# Fitting a helical binder to a tetratricopeptide repeat protein

A histidine sits on one helix of our target, a tetratricopeptide repeat protein, offering a ring that can both pack against hydrophobic side chains and form hydrogen bonds. Against it lies an 83-residue, three-helix minibinder.

Target sequence: MVDPNDHVAFAELAEIVRAHAALGHEDESRPRAVADAEWALAEELAQSARAWYPLIELARLSVREDLDGAQRRLGIAVERDPSGRALAEALAMLRRAGMLDAALSLGVGHWRPREHVPEAGRELVQIAVQAGRIGEAKRHLAALEAHPDQGAVGDLRIDLDAMILSHDH

Starting binder: SYRDQLRFLIDKLKKIIKKIEAAKSSSDSEETKEKLEEIQEKLREMRKKAIKMLRSDDDIDEETVSKILSEFIKLLAMLIRVA

Computed backbone of the complex, before any changes:
Amino acid sequence: MVDPNDHVAFAELAEIVRAHAALGHEDESRPRAVADAEWALAEELAQSARAWYPLIELARLSVREDLDGAQRRLGIAVERDPSGRALAEALAMLRRAGMLDAALSLGVGHWRPREHVPEAGRELVQIAVQAGRIGEAKRHLAALEAHPDQGAVGDLRIDLDAMILSHDH
Amino acid sequence: SYRDQLRFLIDKLKKIIKKIEAAKSSSDSEETKEKLEEIQEKLREMRKKAIKMLRSDDDIDEETVSKILSEFIKLLAMLIRVA
Repeated sequence: MVDPNDHVAFAELAEIVRAHAALGHEDESRPRAVADAEWALAEELAQSARAWYPLIELARLSVREDLDGAQRRLGIAVERDPSGRALAEALAMLRRAGMLDAALSLGVGHWRPREHVPEAGRELVQIAVQAGRIGEAKRHLAALEAHPDQGAVGDLRIDLDAMILSHDH
Repeated sequence: SYRDQLRFLIDKLKKIIKKIEAAKSSSDSEETKEKLEEIQEKLREMRKKAIKMLRSDDDIDEETVSKILSEFIKLLAMLIRVA
């Protein structure tokens, strides 16, 4: 529980605060109270300059109602983590939310193929494919080859080539 | 129930107290060790208080659990800043 970016630890805390909020509210108000409790938890943890994952959670909770605010928080999260893991996670969240244009904008602005974990590149390629931007997907996949650890990239490259080929029609 | 929430928190507190002990043992900084010790002591006091509440026949209400959770989260935020 010392690492604010540990998904399992965060999920355990979130379960506690959500369960507490659920007990204190009626059926109709319960979903909002639960969301508010998770928001408060993430906001408290996000005060630390080391904490990028709580910012991604704040963005996830707000992306449909306040896209600009969510994008701002994701930018900060990416800046707090130079490894690119925060970028990979932020891209995944936006992709799952269907916010493909926002995801492309975030990725193009922040992705560093030589420095970031290959998973960030994988998300960006997948997002470009889902947006129907096959040429862009091919360019991002080619950029992923700049990563110094080609062993880690090799398996991803095979899967991403197949993904692009299946949608390049 | 609120009693179930206290039981869950007591178990989480036990785990965090053990993690802080390991972090103190591996730290090279006396300042960091002192800060970790202070937070650990507060967590031990919180756990002891929660156990005492469970042993009591008194009802455990929303306000009681809310206060303990708020303090717990603030102590976690302090831990994050120390590391």

The histidine is H20. The binder's first and third helices surround it, and the third continues past target L13, L41 and E44 toward the loop residues P4 and R50.

All structures and binding outcomes here are computed predictions, not measurements. Each trial mutates the parent, meaning the best design so far.

## The first helix and the target's glutamates

Problem: Is I16K predicted to improve or worsen binding?

Solution: Neither; it looks neutral. The binder's I16 has no steady target contact, and lysine only grazes target V2. The parent stays.

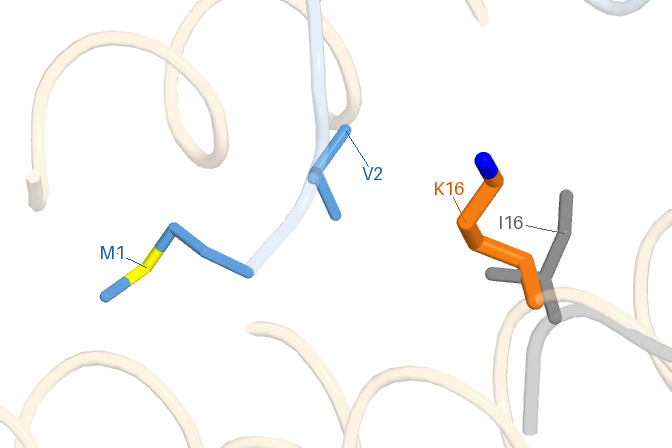
I16K near target M1 and V2, with the old side chain gray, the new one orange and target residues blue. The close-ups each come from a single predicted structure, whose polar contacts are dashed; some don't hold up in repeat predictions, and the text doesn't count them.

Problem: What is the predicted binding consequence of I16F with R81K?

Solution: Enhanced binding, so both are kept. Phenylalanine brushes target E12 and I16, while on helix 3, lysine forms a salt bridge to target E44 that arginine lacked. The binder shifts, and its K12 pairs with target E15. Either mutation could be responsible.

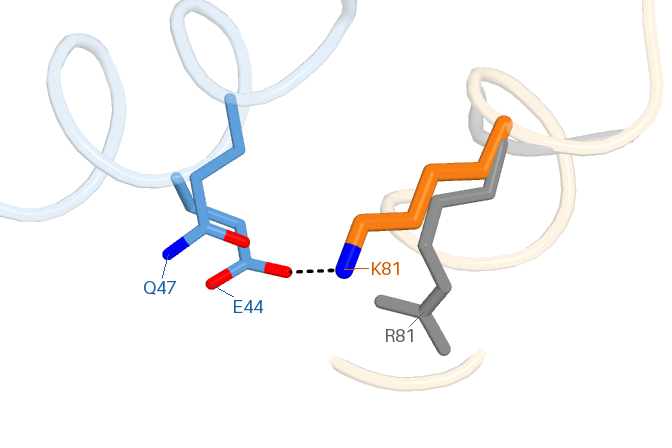
R81K near target E44 and Q47, with the old binder overlaid on the new pose.

Problem: Is K12R enhancing, neutral or detrimental for modelled affinity?

Solution: Detrimental. Lysine pairs with target E15 and rests against target I16; arginine turns to target E12 instead, and the binder moves. The charge is unchanged, so shape may matter here.

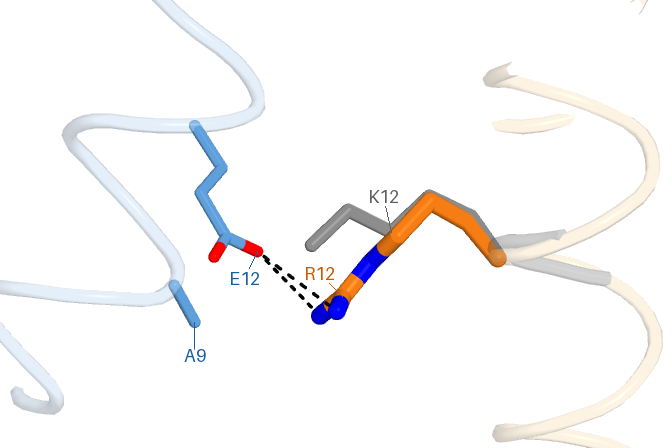
K12R near target A9 and E12, with the old binder overlaid on the new pose.

## Along the third helix

Problem: How should S66D with L69N rank against the parent in predicted binding?

Solution: Below it. The parent's S66 hydrogen-bonds to target H20, and its L69 lies against that residue. The variant cannot be placed reliably, so its contacts are unknown.

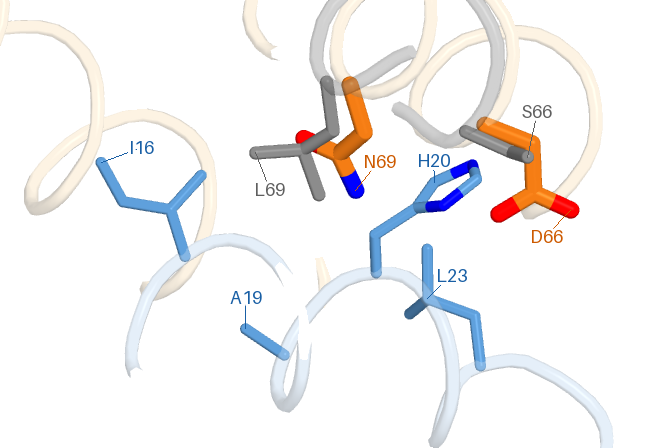
S66D and L69N overlaid on the parent's pose, near target I16, A19, H20 and L23.

Problem: What verdict does I80Y with K81M earn?

Solution: Favourable; predicted binding goes up, making this the parent. Tyrosine keeps isoleucine's contacts with target P4 and L45 and trades V2 for L13. Methionine replaces the salt bridge with packing against target E44 and L45. This trial cannot separate their contributions.

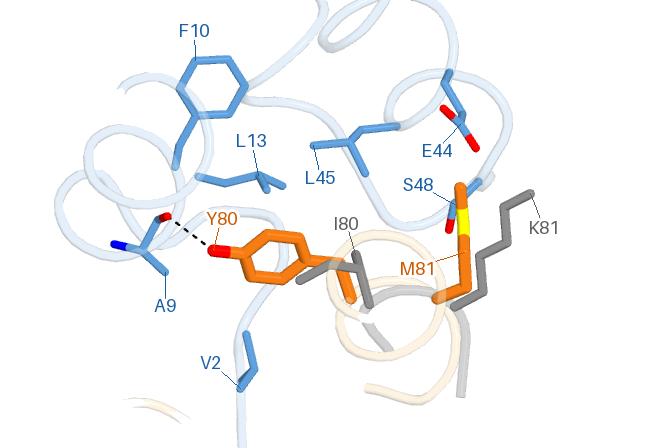
I80Y and K81M among target residues including V2, L13, E44 and L45.

Problem: How does Y2P with A83T affect computed affinity?

Solution: Affinity decreases. At the binder's start, proline loses tyrosine's contact with target L23. At its tail, threonine hydrogen-bonds to target V2 and R50, where alanine only skimmed M1 and R50. The lost packing may outweigh those bonds.

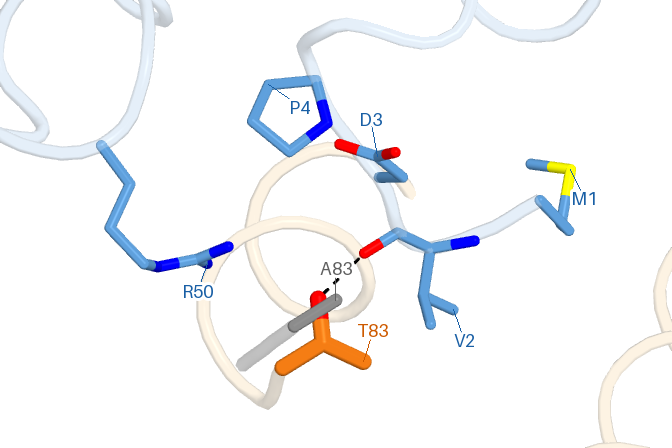
A83T beside target M1 through P4 and R50.

Problem: Should we expect R47K with S70T to improve or worsen binding?

Solution: Worsen it. Binder position 47, on helix 2, has no steady target contact either way. Position 70 goes from packing against target H20 to hydrogen-bonding with it. These contacts do not explain the decline.

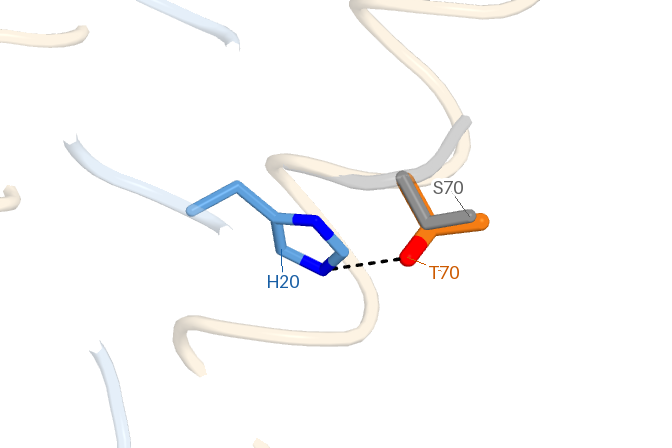
S70T beside target H20.

## The binder's tail

Problem: What does A83P mean for predicted binding?

Solution: Essentially unaltered binding, so alanine stays. Proline keeps a faint touch on target R50 and loses that on M1. A new salt bridge from binder K15 to target E12 brings no evident benefit.

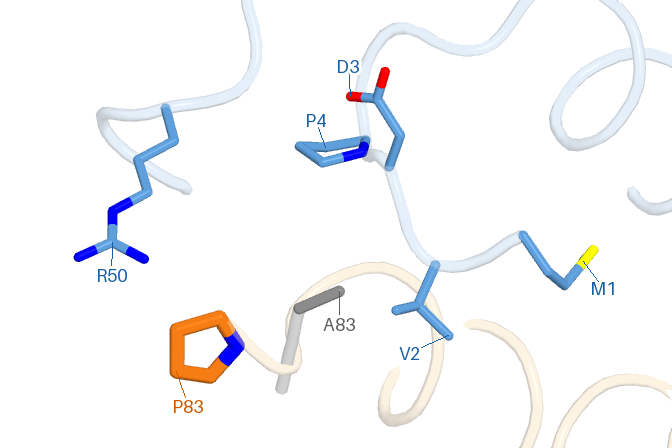
A83P beside target M1 through P4 and R50.

Problem: How would you classify the effect of M81K on modelled affinity?

Solution: Enhancing, and it is kept. Lysine gives up methionine's packing against target E44 and L45 and restores the E44 salt bridge, suggesting that charge pairing suits this spot. It also isolates I80Y as the helpful half of the earlier pair.

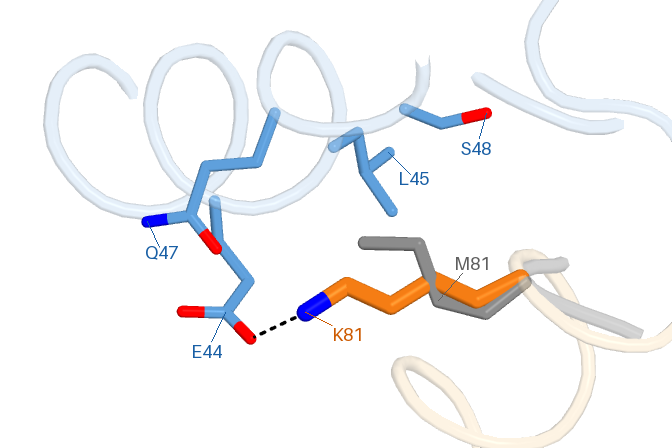
M81K near target E44, L45, Q47 and S48.

## Around the histidine

Problem: Where does E62F rank against the parent in predicted binding?

Solution: Far below. On helix 3, glutamate leans on target L23, and phenylalanine reaches both L23 and G24. The contacts alone do not explain such a drop, though a bulky, uncharged ring may suit this edge poorly.

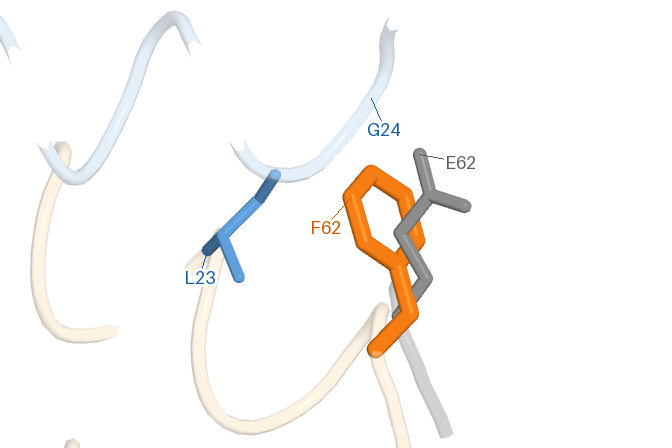
E62F beside target L23 and G24.

Problem: What is the verdict on S66D alone?

Solution: Favourable; predicted binding rises, and aspartate stays. Like serine, it hydrogen-bonds to target H20, though the backbone bond is lost. The binder shifts, letting its Q5 bond to target H20 and the A19 backbone. L69N now looks the likelier culprit in the earlier pair, although the parent has since changed.

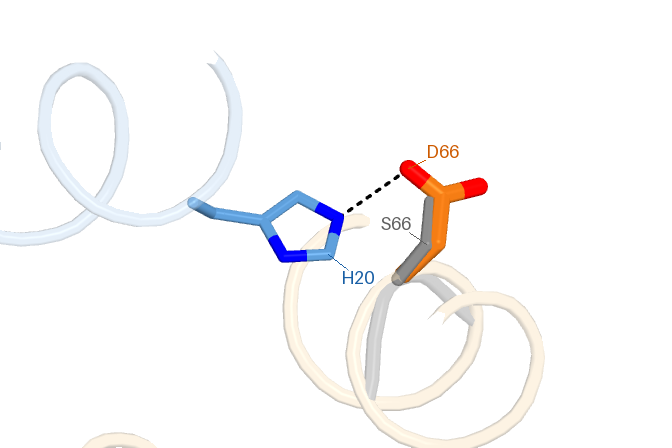
S66D beside target H20, with the old binder overlaid on the new pose.

## The target's loops and N-terminus

Problem: What does Y80N do to computed affinity?

Solution: Affinity decreases. Asparagine retains contact with target P4 and bonds to the L45 backbone, but loses tyrosine's packing against V2 and L45. A small polar group seems a poor substitute for a ring among these hydrophobic residues.

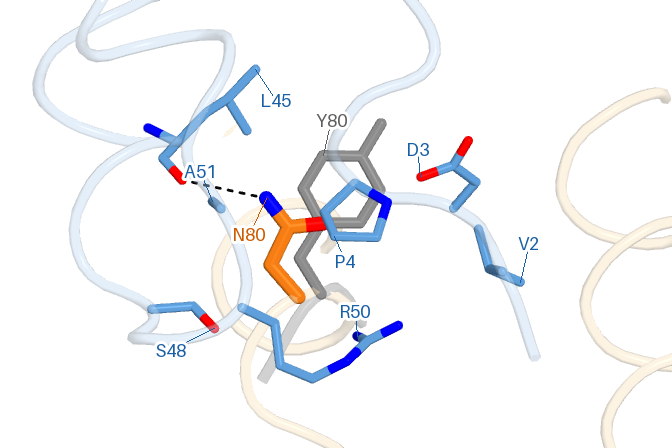
Y80N among target residues including V2, P4, L45, S48 and R50.

Problem: Does F8M with Y80K improve or worsen predicted binding?

Solution: Worsens it greatly. On helix 1, methionine keeps phenylalanine's contact with target I16 and adds E15. Lysine loses target V2 and the backbone bond to R50, while binder K81 lets go of target Q47 and S48. Removing tyrosine is a plausible cause, but F8M may contribute.

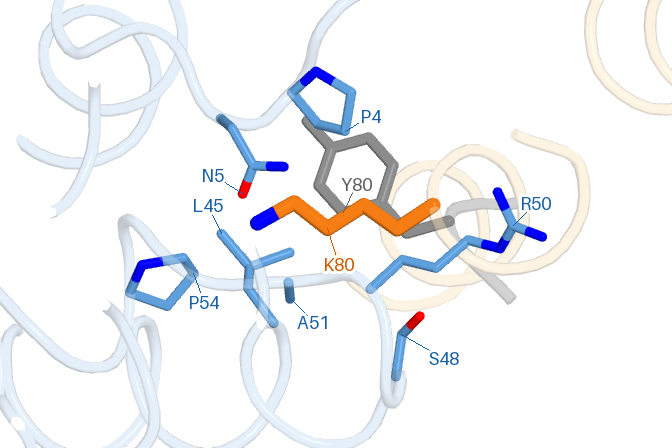
Y80K among target residues including P4, L45, S48 and R50.

Problem: What is the expected binding consequence of L36Y?

Solution: Enhanced binding, giving a new parent. Leucine on helix 2 has no steady target contact, whereas tyrosine just reaches target M1 and V2. Binder V82 also gains a backbone hydrogen bond to target R50, so the benefit may be partly indirect.

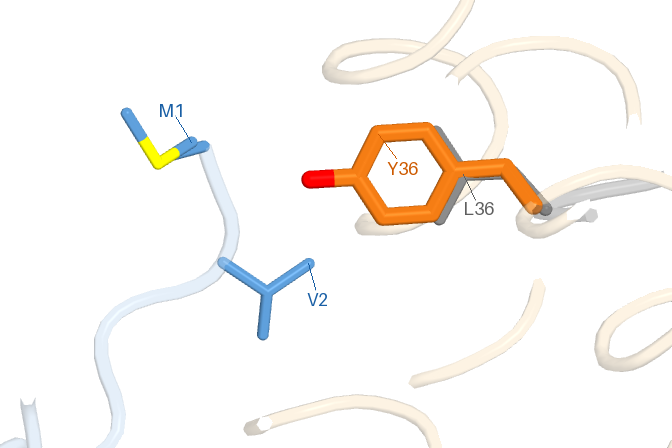
L36Y near target M1 and V2.

Problem: Is L79Q with Y80R enhancing, neutral or detrimental for modelled affinity?

Solution: Strongly detrimental. Both parent residues press against target V2, and tyrosine also covers P4 and L45. The variant has no dependable pose, but two polar replacements probably disrupt this hydrophobic patch.

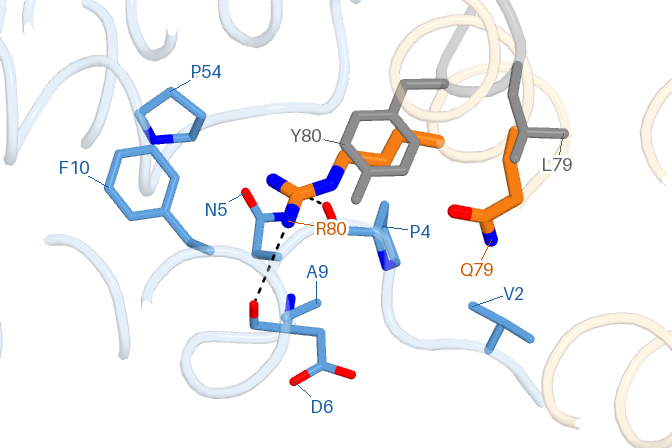
L79Q and Y80R with target residues including V2, P4, D6 and F10.

Problem: How does Y36V rank against the parent in predicted binding?

Solution: Below it. Valine loses the light contact with target M1 and V2, and binder V82 loses its bond to target R50. Valine may simply be too short.

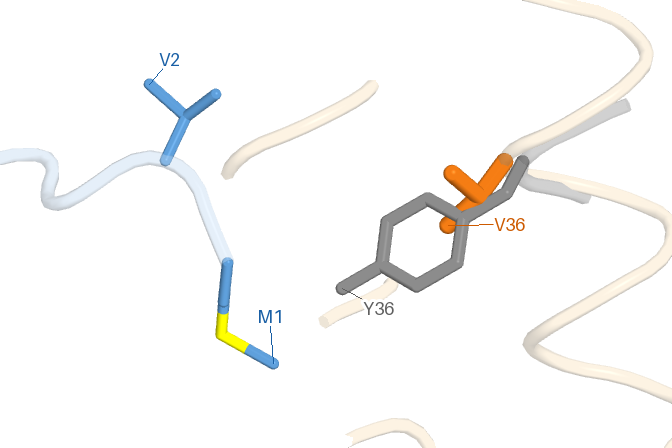
Y36V near target M1 and V2.

Problem: What verdict would you give Y36W with E62S?

Solution: Unfavourable; predicted binding goes down. Tryptophan loses tyrosine's touch on target M1 and V2, suggesting that size alone is insufficient. Serine still grazes target H20 but no longer G24, and binder D66 loses its H20 bond. Neither mutation can be singled out.

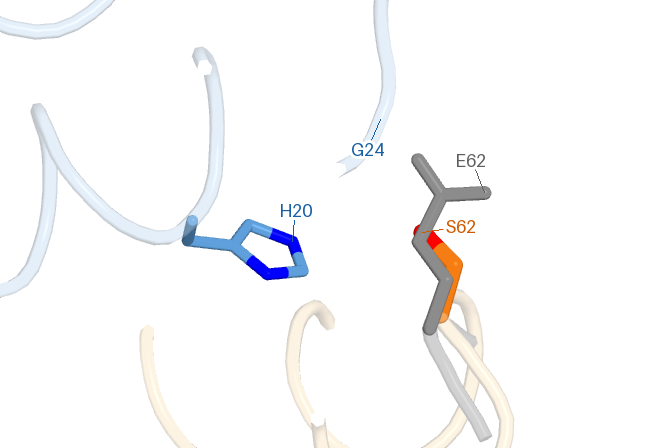
E62S near target H20 and G24.

## What this target wants

The best design carries I16F, L36Y, S66D, I80Y and R81K. It has a confidently modelled interface and is predicted to bind far better than the start.

Final binder: SYRDQLRFLIDKLKKFIKKIEAAKSSSDSEETKEKYEEIQEKLREMRKKAIKMLRSDDDIDEETVDKILSEFIKLLAMLYKVA

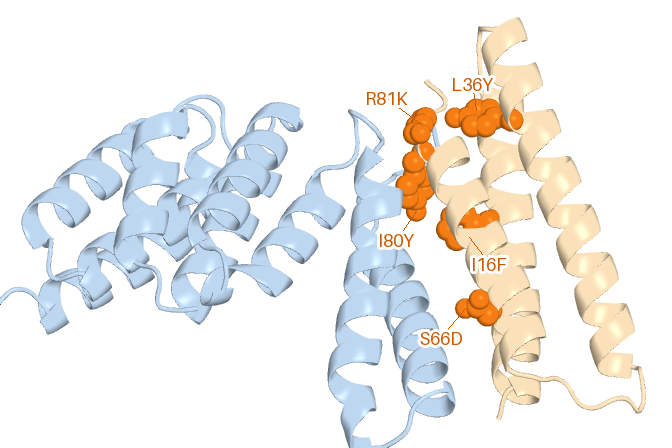
The final complex, with the target pale blue, the binder pale orange and side chains changed from the start as orange spheres.

The predictions favour a binder that gives target H20 both hydrogen-bond partners, Q5 and D66, and hydrophobic neighbours, V65 and L69. Between the site's ends, binder F72 and L76 cover target L13, and binder I73 meets target L41, though no trial tests those positions.

Near the target's loops, the predictions favour tyrosine at binder position 80, against target V2, P4 and L45, and another at position 36, reaching the target's N-terminus. Lysine is preferred to arginine at binder position 12 and to methionine at 81.

They argue against phenylalanine at binder position 62 and against swapping the ring at 80 for a small polar or charged side chain. More tentatively, since the evidence comes from paired mutations, they favour keeping the binder's Y2, L69 and L79.